The target is nitrogen regulatory protein P-II, a signalling protein that helps control nitrogen metabolism. Its site is a mostly helical surface where hydrophobic side chains lie among charged ones. The binder is a nanobody, numbered sequentially along its chain rather than by an antibody scheme.

Target: MKKIEAIIRPTKLDEVKEALNRIGVRGMTVTQVAGCGLQKGKKGFYRGSEYTIDLLPKVKIEVVVADSLVDDLLKVITDQVRSGEIGDGKIFVSPIENVVRIRTGETGDGAL

Starting nanobody: EVQLVESGGGLVQAGGSLRLSCVASGITLSGRILAWYRQPPGNERDWVATIMVRNTNYADSVKGRFTVSRDNAKNTLYLQMNSLEPEDTATYYCWDLKDDIWGQGTLVTVSS

Computed backbone of the complex, before any changes:
């Protein structure tokens, strides 16, 4: 099992949600976050010096999937959000030891 | 110019079978995530099936009856439809997730 954390532009959320439904991903968590990178955002001044204000609105999508779905999931998200511009986001892949469905007590891949 | 062209639709008796084809030009289907949708008369377009690089997924209403596949050498997506029911009557469309390209559709009519 892997956890997928995709940090993307808020304007891409609906497209990604629909695409994930079509590949059989039913459960996801969406969190509003602030993120930064090389993307130019707001600019500020302090004592006449320019600096880059470094946090912009983003959304984080979290899903846990069986190992066999990881490559297809990454392609789905990338195909929907990639514009080629700075600020397209990042996807983090991390191992998950176990999952428990609270309603049924199912564990592991069966609880996904 | 990029095009998806469906064919293989027609009139079939309930319980019968059809195979739909979707031939692509201007893009290569290999490695792409592709889907079939259908629009019943007077209704909205419904998702039918998705083929990914490693996985497939089906709407509950067609599981066990329909099979999506692709032939990369012919640059063609297929939908094998078995045990057809009158409720399967619709115009069937193929769709490319990456570039959001739709075909023009092929009509399937299932008579009782």
């Amino acid at each position: 099992m892997k956890k997928i954390e995709a940090i993307i532009r808020p304007t891409k959320l609906d497209e990604v949600k629909e695409a994930l439904n079509r590949i059989g991903v039913r459960g996801m968590t969406v969190t509003q976050v602030a993120g930064c990178g090389l993307q130019k955002g707001k600019k500020g001044f302090y004592r006449g010096s320019e600096y880059t204000i470094d946090l912009l609105p983003k959304v984080k999508i979290e899903v846990v999937v069986a190992d066999s779905l990881v490559d297809d999931l990454l392609k789905v998200i990338t195909d929907q959000v990639r514009s080629g511009e700075i600020g397209d986001g990042k996807i983090f892949v991390s191992p998950i030891e176990n999952v428990v469905r609270i309603r049924t007590g199912e564990t592991g891949d069966g609880a996904l | 110019e990029v095009q998806l062209v469906e064919s293989g639709g027609g009139l079939v008796q309930a319980g019968g079978s059809l195979r739909l084809s979707c031939v692509a030009s201007g893009i290569t289907l290999s490695g792409r995530i592709l889907a079939w949708y259908r629009q019943p008369p007077g209704n909205e377009r419904d998702w039918v099936a998705t083929i990914m690089v490693r996985n497939t997924n089906y709407a509950d209403s067609v599981k066990g009856r329909f099979t999506v596949s692709r032939d990369n050498a012919k640059n063609t997506l297929y939908l094998q439809m078995n045990s057809l029911e009158p409720e399967d009557t619709a115009t069937y469309y193929c769709w490319d997730l990456k570039d959001d390209i739709w075909g023009q559709g092929t009509l399937v009519t299932v008579s009782s």

At the start, the binder's CDR2 lies along target residues S68 to K75, CDR1 meets K75 and V76, and CDR3 reaches A19 and D79. Binder framework residues Y37 and W47 rest on target R22. All structures and binding changes here come from computer prediction, not from lab measurement.

## Trial 1: M52F/L97F

M52F/L97F ranks far worse than the starting design. Binder M52 in CDR2 sits against target L69 and D72, and binder L97 in CDR3 against target A19. The variant has no reliable pose. Rigid rings may fit these spots poorly, but either swap could be responsible.

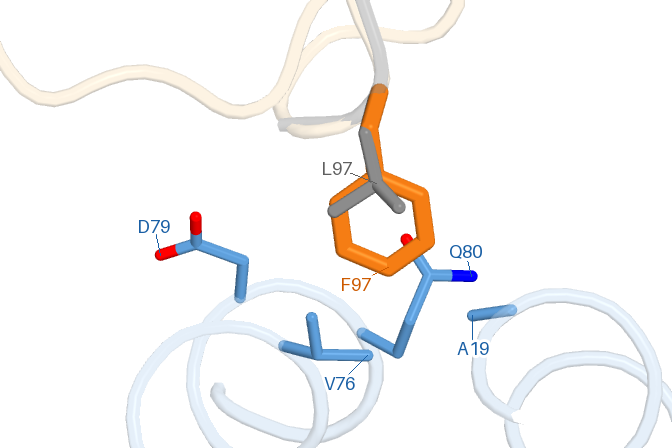
L97F laid onto the earlier pose near target A19, V76, D79 and Q80, with the old side chain gray, the new one orange and target residues blue. Only one of the repeated predictions is pictured each time, with dashes for its possible hydrogen bonds; the text follows the consensus of the predictions, so the two can differ.

## Trial 2: T50K/L97D

T50K/L97D is predicted to be strongly deleterious. In CDR2, binder T50 hydrogen-bonds to the backbone of target R22. Lysine there would bring positive charge near that arginine, while D97 would put an acid beside nonpolar A19. No convincing pose emerges, and the effects cannot be separated.

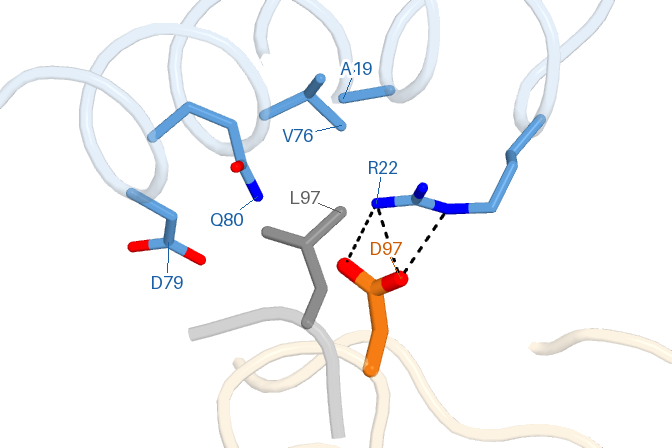
L97D near target A19, R22, V76, D79 and Q80.

## Trial 3: L97K

L97K alone is a large predicted loss, leaving the binder's placement uncertain. Since aromatic, acidic and basic replacements all appear in much poorer variants, the contact with target A19 probably suits a medium-sized aliphatic side chain.

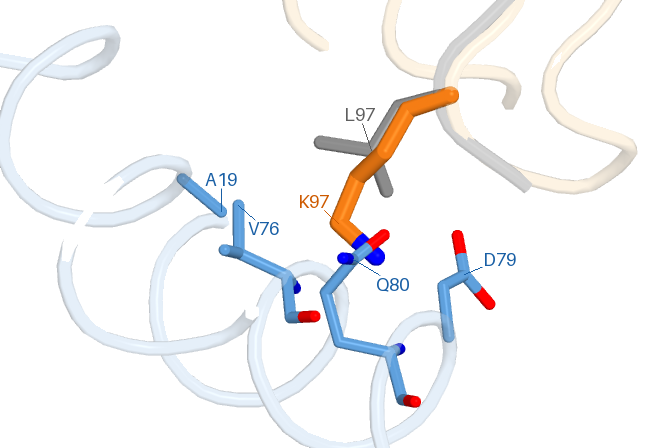
L97K laid onto the earlier pose near target A19, V76, D79 and Q80.

## Trial 4: D100R

D100R is expected to help, and becomes the current lead. Binder D100 in CDR3 has no lasting contact with the target. Arginine lies against target E15, forms a salt bridge with it and hydrogen-bonds to Q80. Its length and positive charge seem to suit this acidic edge of the site.

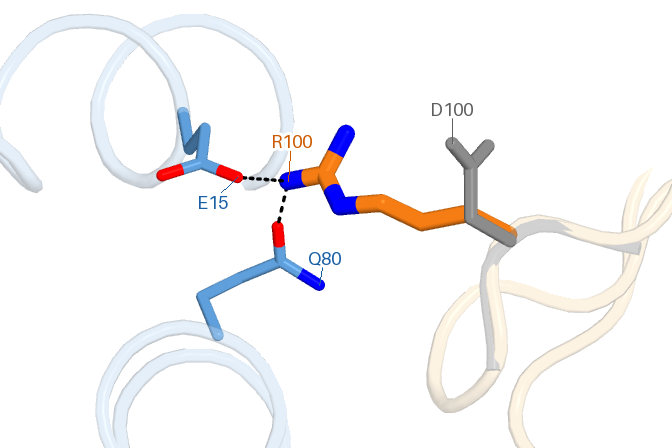
D100R with target E15 and Q80.

## Trial 5: V53I/N55H

The CDR2 pair V53I/N55H ranks far below the current lead. Binder I53 keeps valine's backbone hydrogen bond to target D72 and leans on K75. Binder H55 still touches L69 and hydrogen-bonds to D72, but lacks asparagine's bond to the S68 backbone and its own backbone bond to D72. Binder G31 also loses its bond to K75. The added bulk may keep the loop from seating closely.

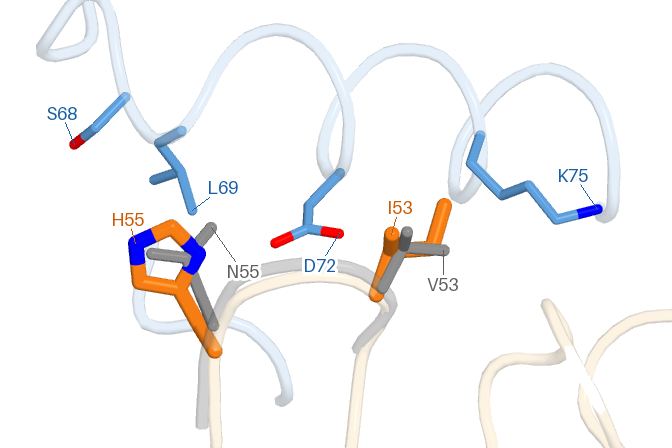
V53I/N55H with target S68, L69, D72 and K75.

## Trial 6: T50Y/R100N

T50Y/R100N is expected to hurt badly, and yields no dependable pose. A large ring replaces the small threonine that bonds to the backbone of target R22, and N100 lacks the charge to pair with target E15. Either could contribute.

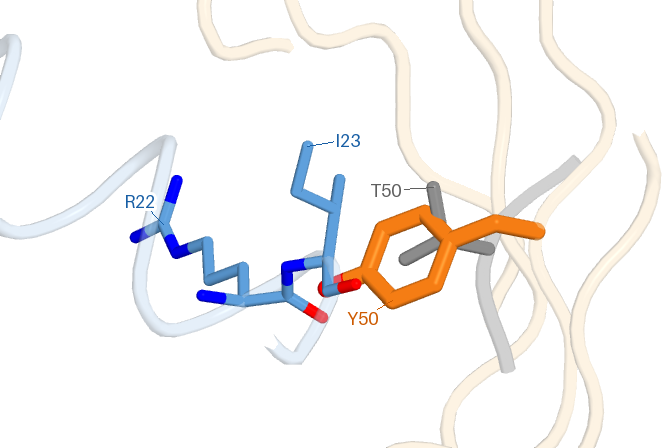
T50Y near target R22 and I23.

## Trial 7: I33L/V53K

I33L/V53K is a large predicted loss. Binder I33 in CDR1 rests on target K75 and V76, and leucine changes its branching. Binder K53 would place a long, positive side chain near K75. Without a trustworthy pose, both explanations remain guesses.

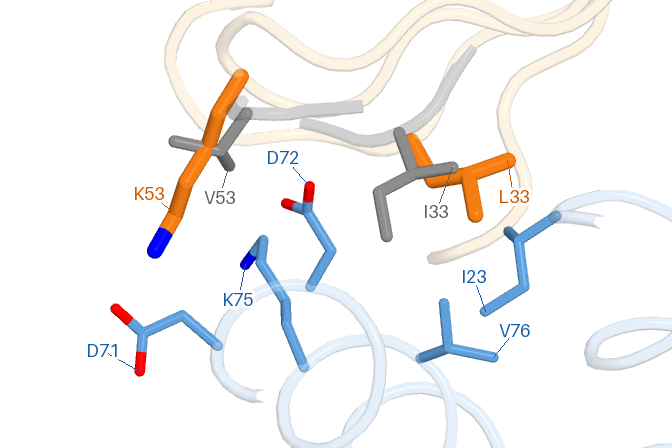
I33L/V53K laid onto the earlier pose near target I23, D71, D72, K75 and V76.

## Trial 8: D99Y

D99Y is predicted to be neutral and is not kept. Neither side chain at this CDR3 position holds a contact with the target. Nearby, binder L97 settles on target A19 and binder R100 gains a salt bridge to E18, without a net benefit.

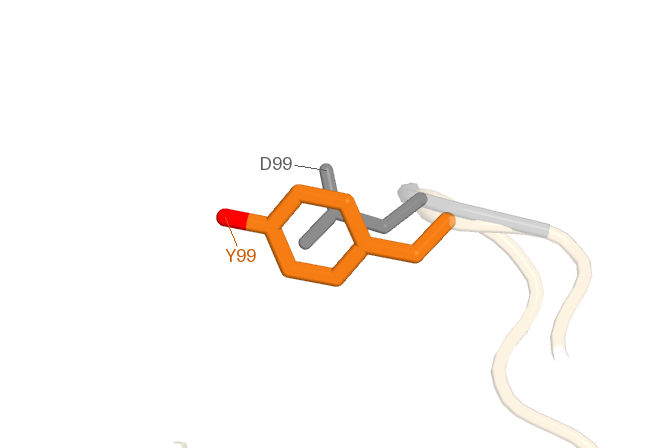
D99Y, with no target residue close enough to draw.

## Trial 9: V53A/N55S

V53A/N55S ranks far better and joins D100R in the current lead. Binder A53 only grazes target D72, where valine made a backbone hydrogen bond. Binder S55 gives up the bond to S68 but keeps the L69 contact and both backbone and side-chain bonding to D72.

The pose shifts. Binder G31 leaves target K75, and I33 loses its packing on K75 and V76. Meanwhile, framework Y37 lies against target R22 and hydrogen-bonds to its backbone, and W47 meets I23. A slimmer CDR2 may let the framework settle more closely, though neither swap can be credited alone.

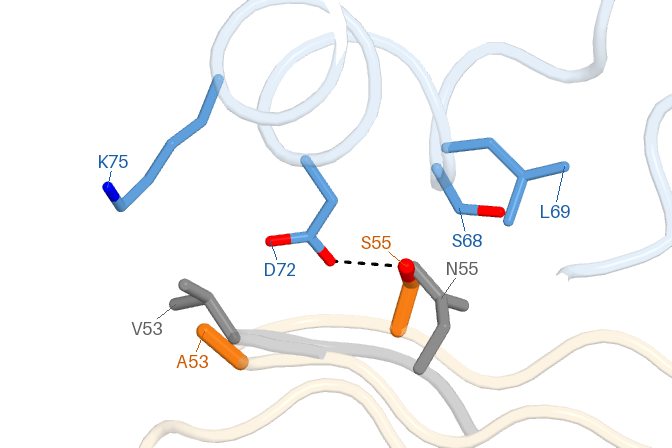
V53A/N55S with target S68, L69, D72 and K75.

## Trial 10: L34V

L34V ranks about level with the current lead, so leucine stays. This CDR1 position does not engage the target in either form. Binder I33 gains contact with target I23, and binder Y37 a hydrogen bond to R26, to no evident effect.

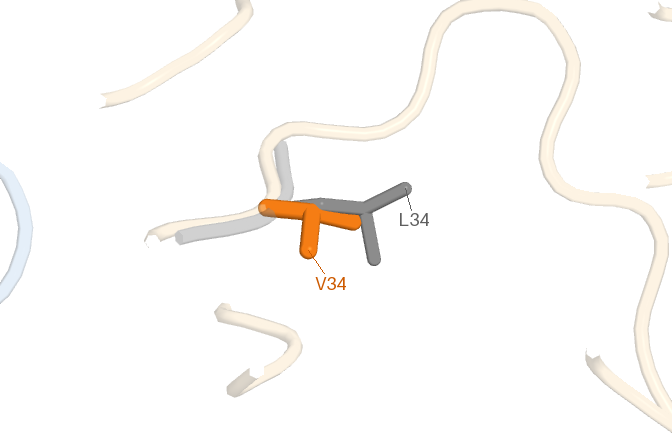
L34V, with no target residue close enough to draw.

## Trial 11: R100N

R100N is predicted to be deleterious. In the shifted pose, binder R100 pairs with target E18 and hydrogen-bonds to Q80, whereas asparagine bonds to R22 instead. Binder Y37 and L97 also lose packing on R22 and V76, respectively, and a new salt bridge from binder D60 to target R101 does not compensate. As in trial 4, a long, positive side chain appears preferable.

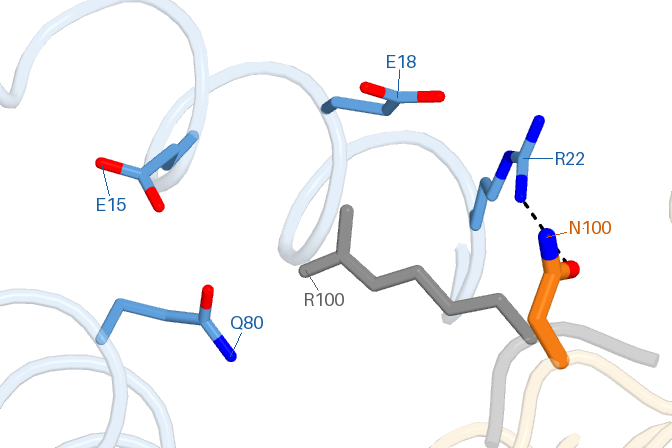
R100N with target E15, E18, R22 and Q80.

## Trial 12: M52H

M52H is expected to hurt severely, and the binder can no longer be placed with confidence. In the current lead, binder M52 lies against target D72 and L73. Its flexible, nonpolar chain probably fits where a ring cannot, which would also be consistent with the M52F variant.

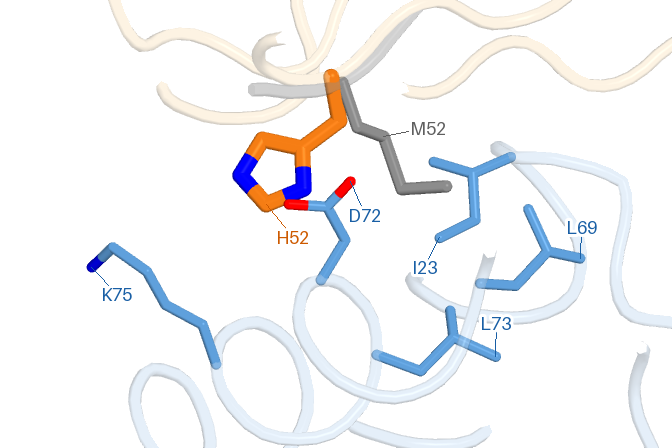
M52H laid onto the earlier pose near target I23, L69, D72, L73 and K75.

## Trial 13: I33G/N57H

I33G/N57H ranks much worse. Glycine removes binder I33's light touch on target I23 and V76, and in CDR2, H57 contacts I23 where N57 contacted L69. Binder W47 and T50 move from I23 to R22, and Y37 loses its bond to the R22 backbone, though it still bonds to that residue. This slip may explain the loss, but cannot be assigned to one swap.

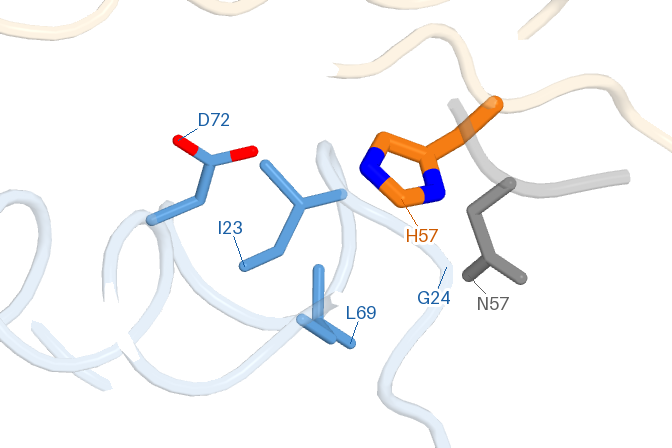
N57H with target I23, G24, L69 and D72.

## Trial 14: S55E

S55E is predicted to be highly deleterious, with no credible pose. Binder S55 sits on target L69 and hydrogen-bonds to D72. Glutamate is longer and would likely be repelled by that aspartate.

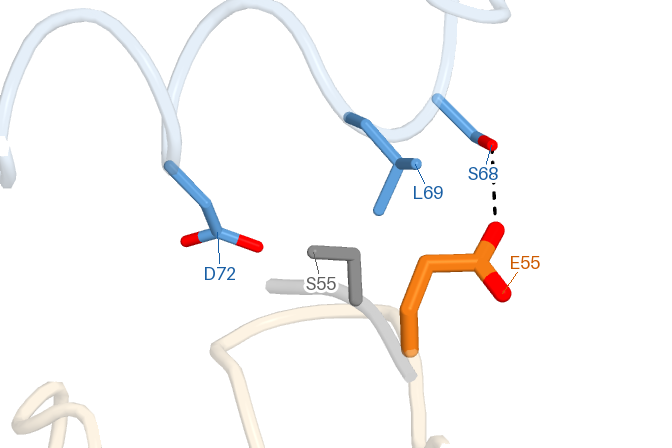
S55E near target S68, L69 and D72.

## Trial 15: S55Y

S55Y is a steep predicted loss and also leaves the pose unresolved. Tyrosine keeps a hydroxyl and adds no charge, so size is the likelier problem beside target L69 and D72. That reading also fits the glutamate and histidine variants.

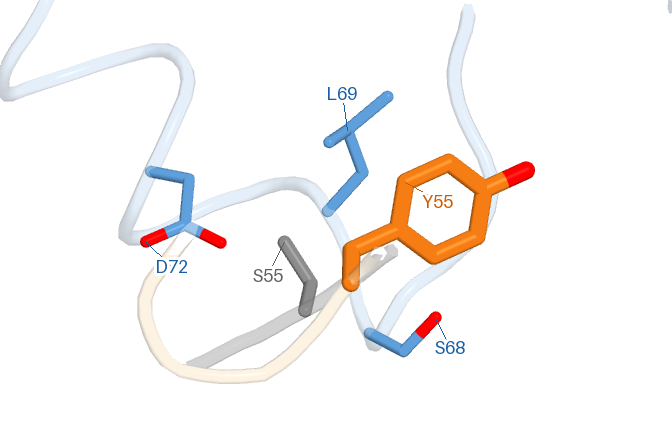
S55Y near target S68, L69 and D72.

## Trial 16: I33V

I33V is a predicted gain and is carried forward. Binder I33 only brushes target I23 and V76, while valine packs properly against I23. It keeps isoleucine's beta branch with one carbon fewer, which may suit the shifted pose.

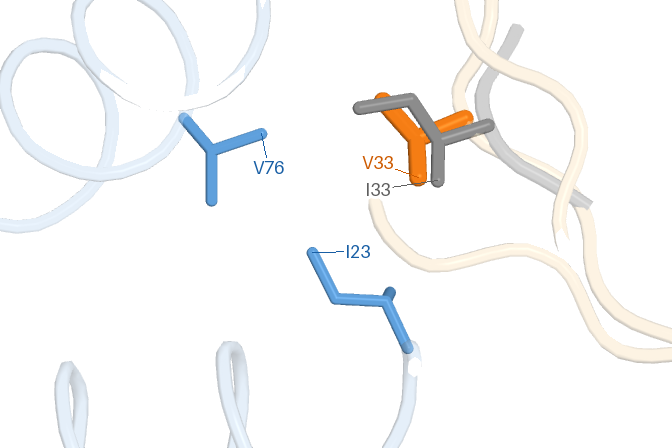
I33V with target I23 and V76.

## The final design

The best design overall carries I33V/V53A/N55S/D100R. It ranks far above the start, and its interface is predicted with confidence.

Final nanobody: EVQLVESGGGLVQAGGSLRLSCVASGITLSGRVLAWYRQPPGNERDWVATIMARSTNYADSVKGRFTVSRDNAKNTLYLQMNSLEPEDTATYYCWDLKDRIWGQGTLVTVSS

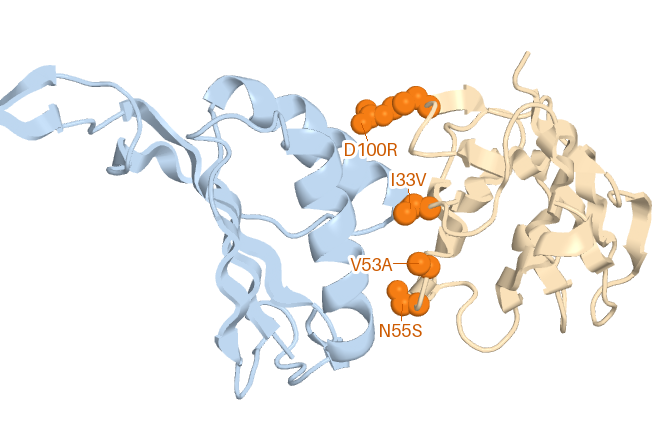
The final complex, with the target pale blue, the binder pale orange and side chains that differ from the start as orange spheres.

## What this target wants

The predictions favor close nonpolar packing with polar anchors around it. Binder V33, W47 and T50 gather on target I23, with T50 bonding to its backbone, while Y37 and W95 lie against R22. Flexible methionine suits binder position 52, beside target D72 and L73, and leucine suits 97, against A19 and V76.

In CDR2, the favored pairing is alanine at 53 with serine at 55, where binder R54 and S55 hydrogen-bond to target D72 and N57 rests on L69. Arginine at 100 reaches the target's E18 and Q80. Positions 34 and 99 are indifferent to the swaps tried.

Single swaps argue against histidine at 52, lysine at 97, glutamate or tyrosine at 55, and asparagine at 100. Larger residues at 50, 53 and 57, and leucine or glycine at 33, also look unfavorable, but that evidence comes only from paired swaps.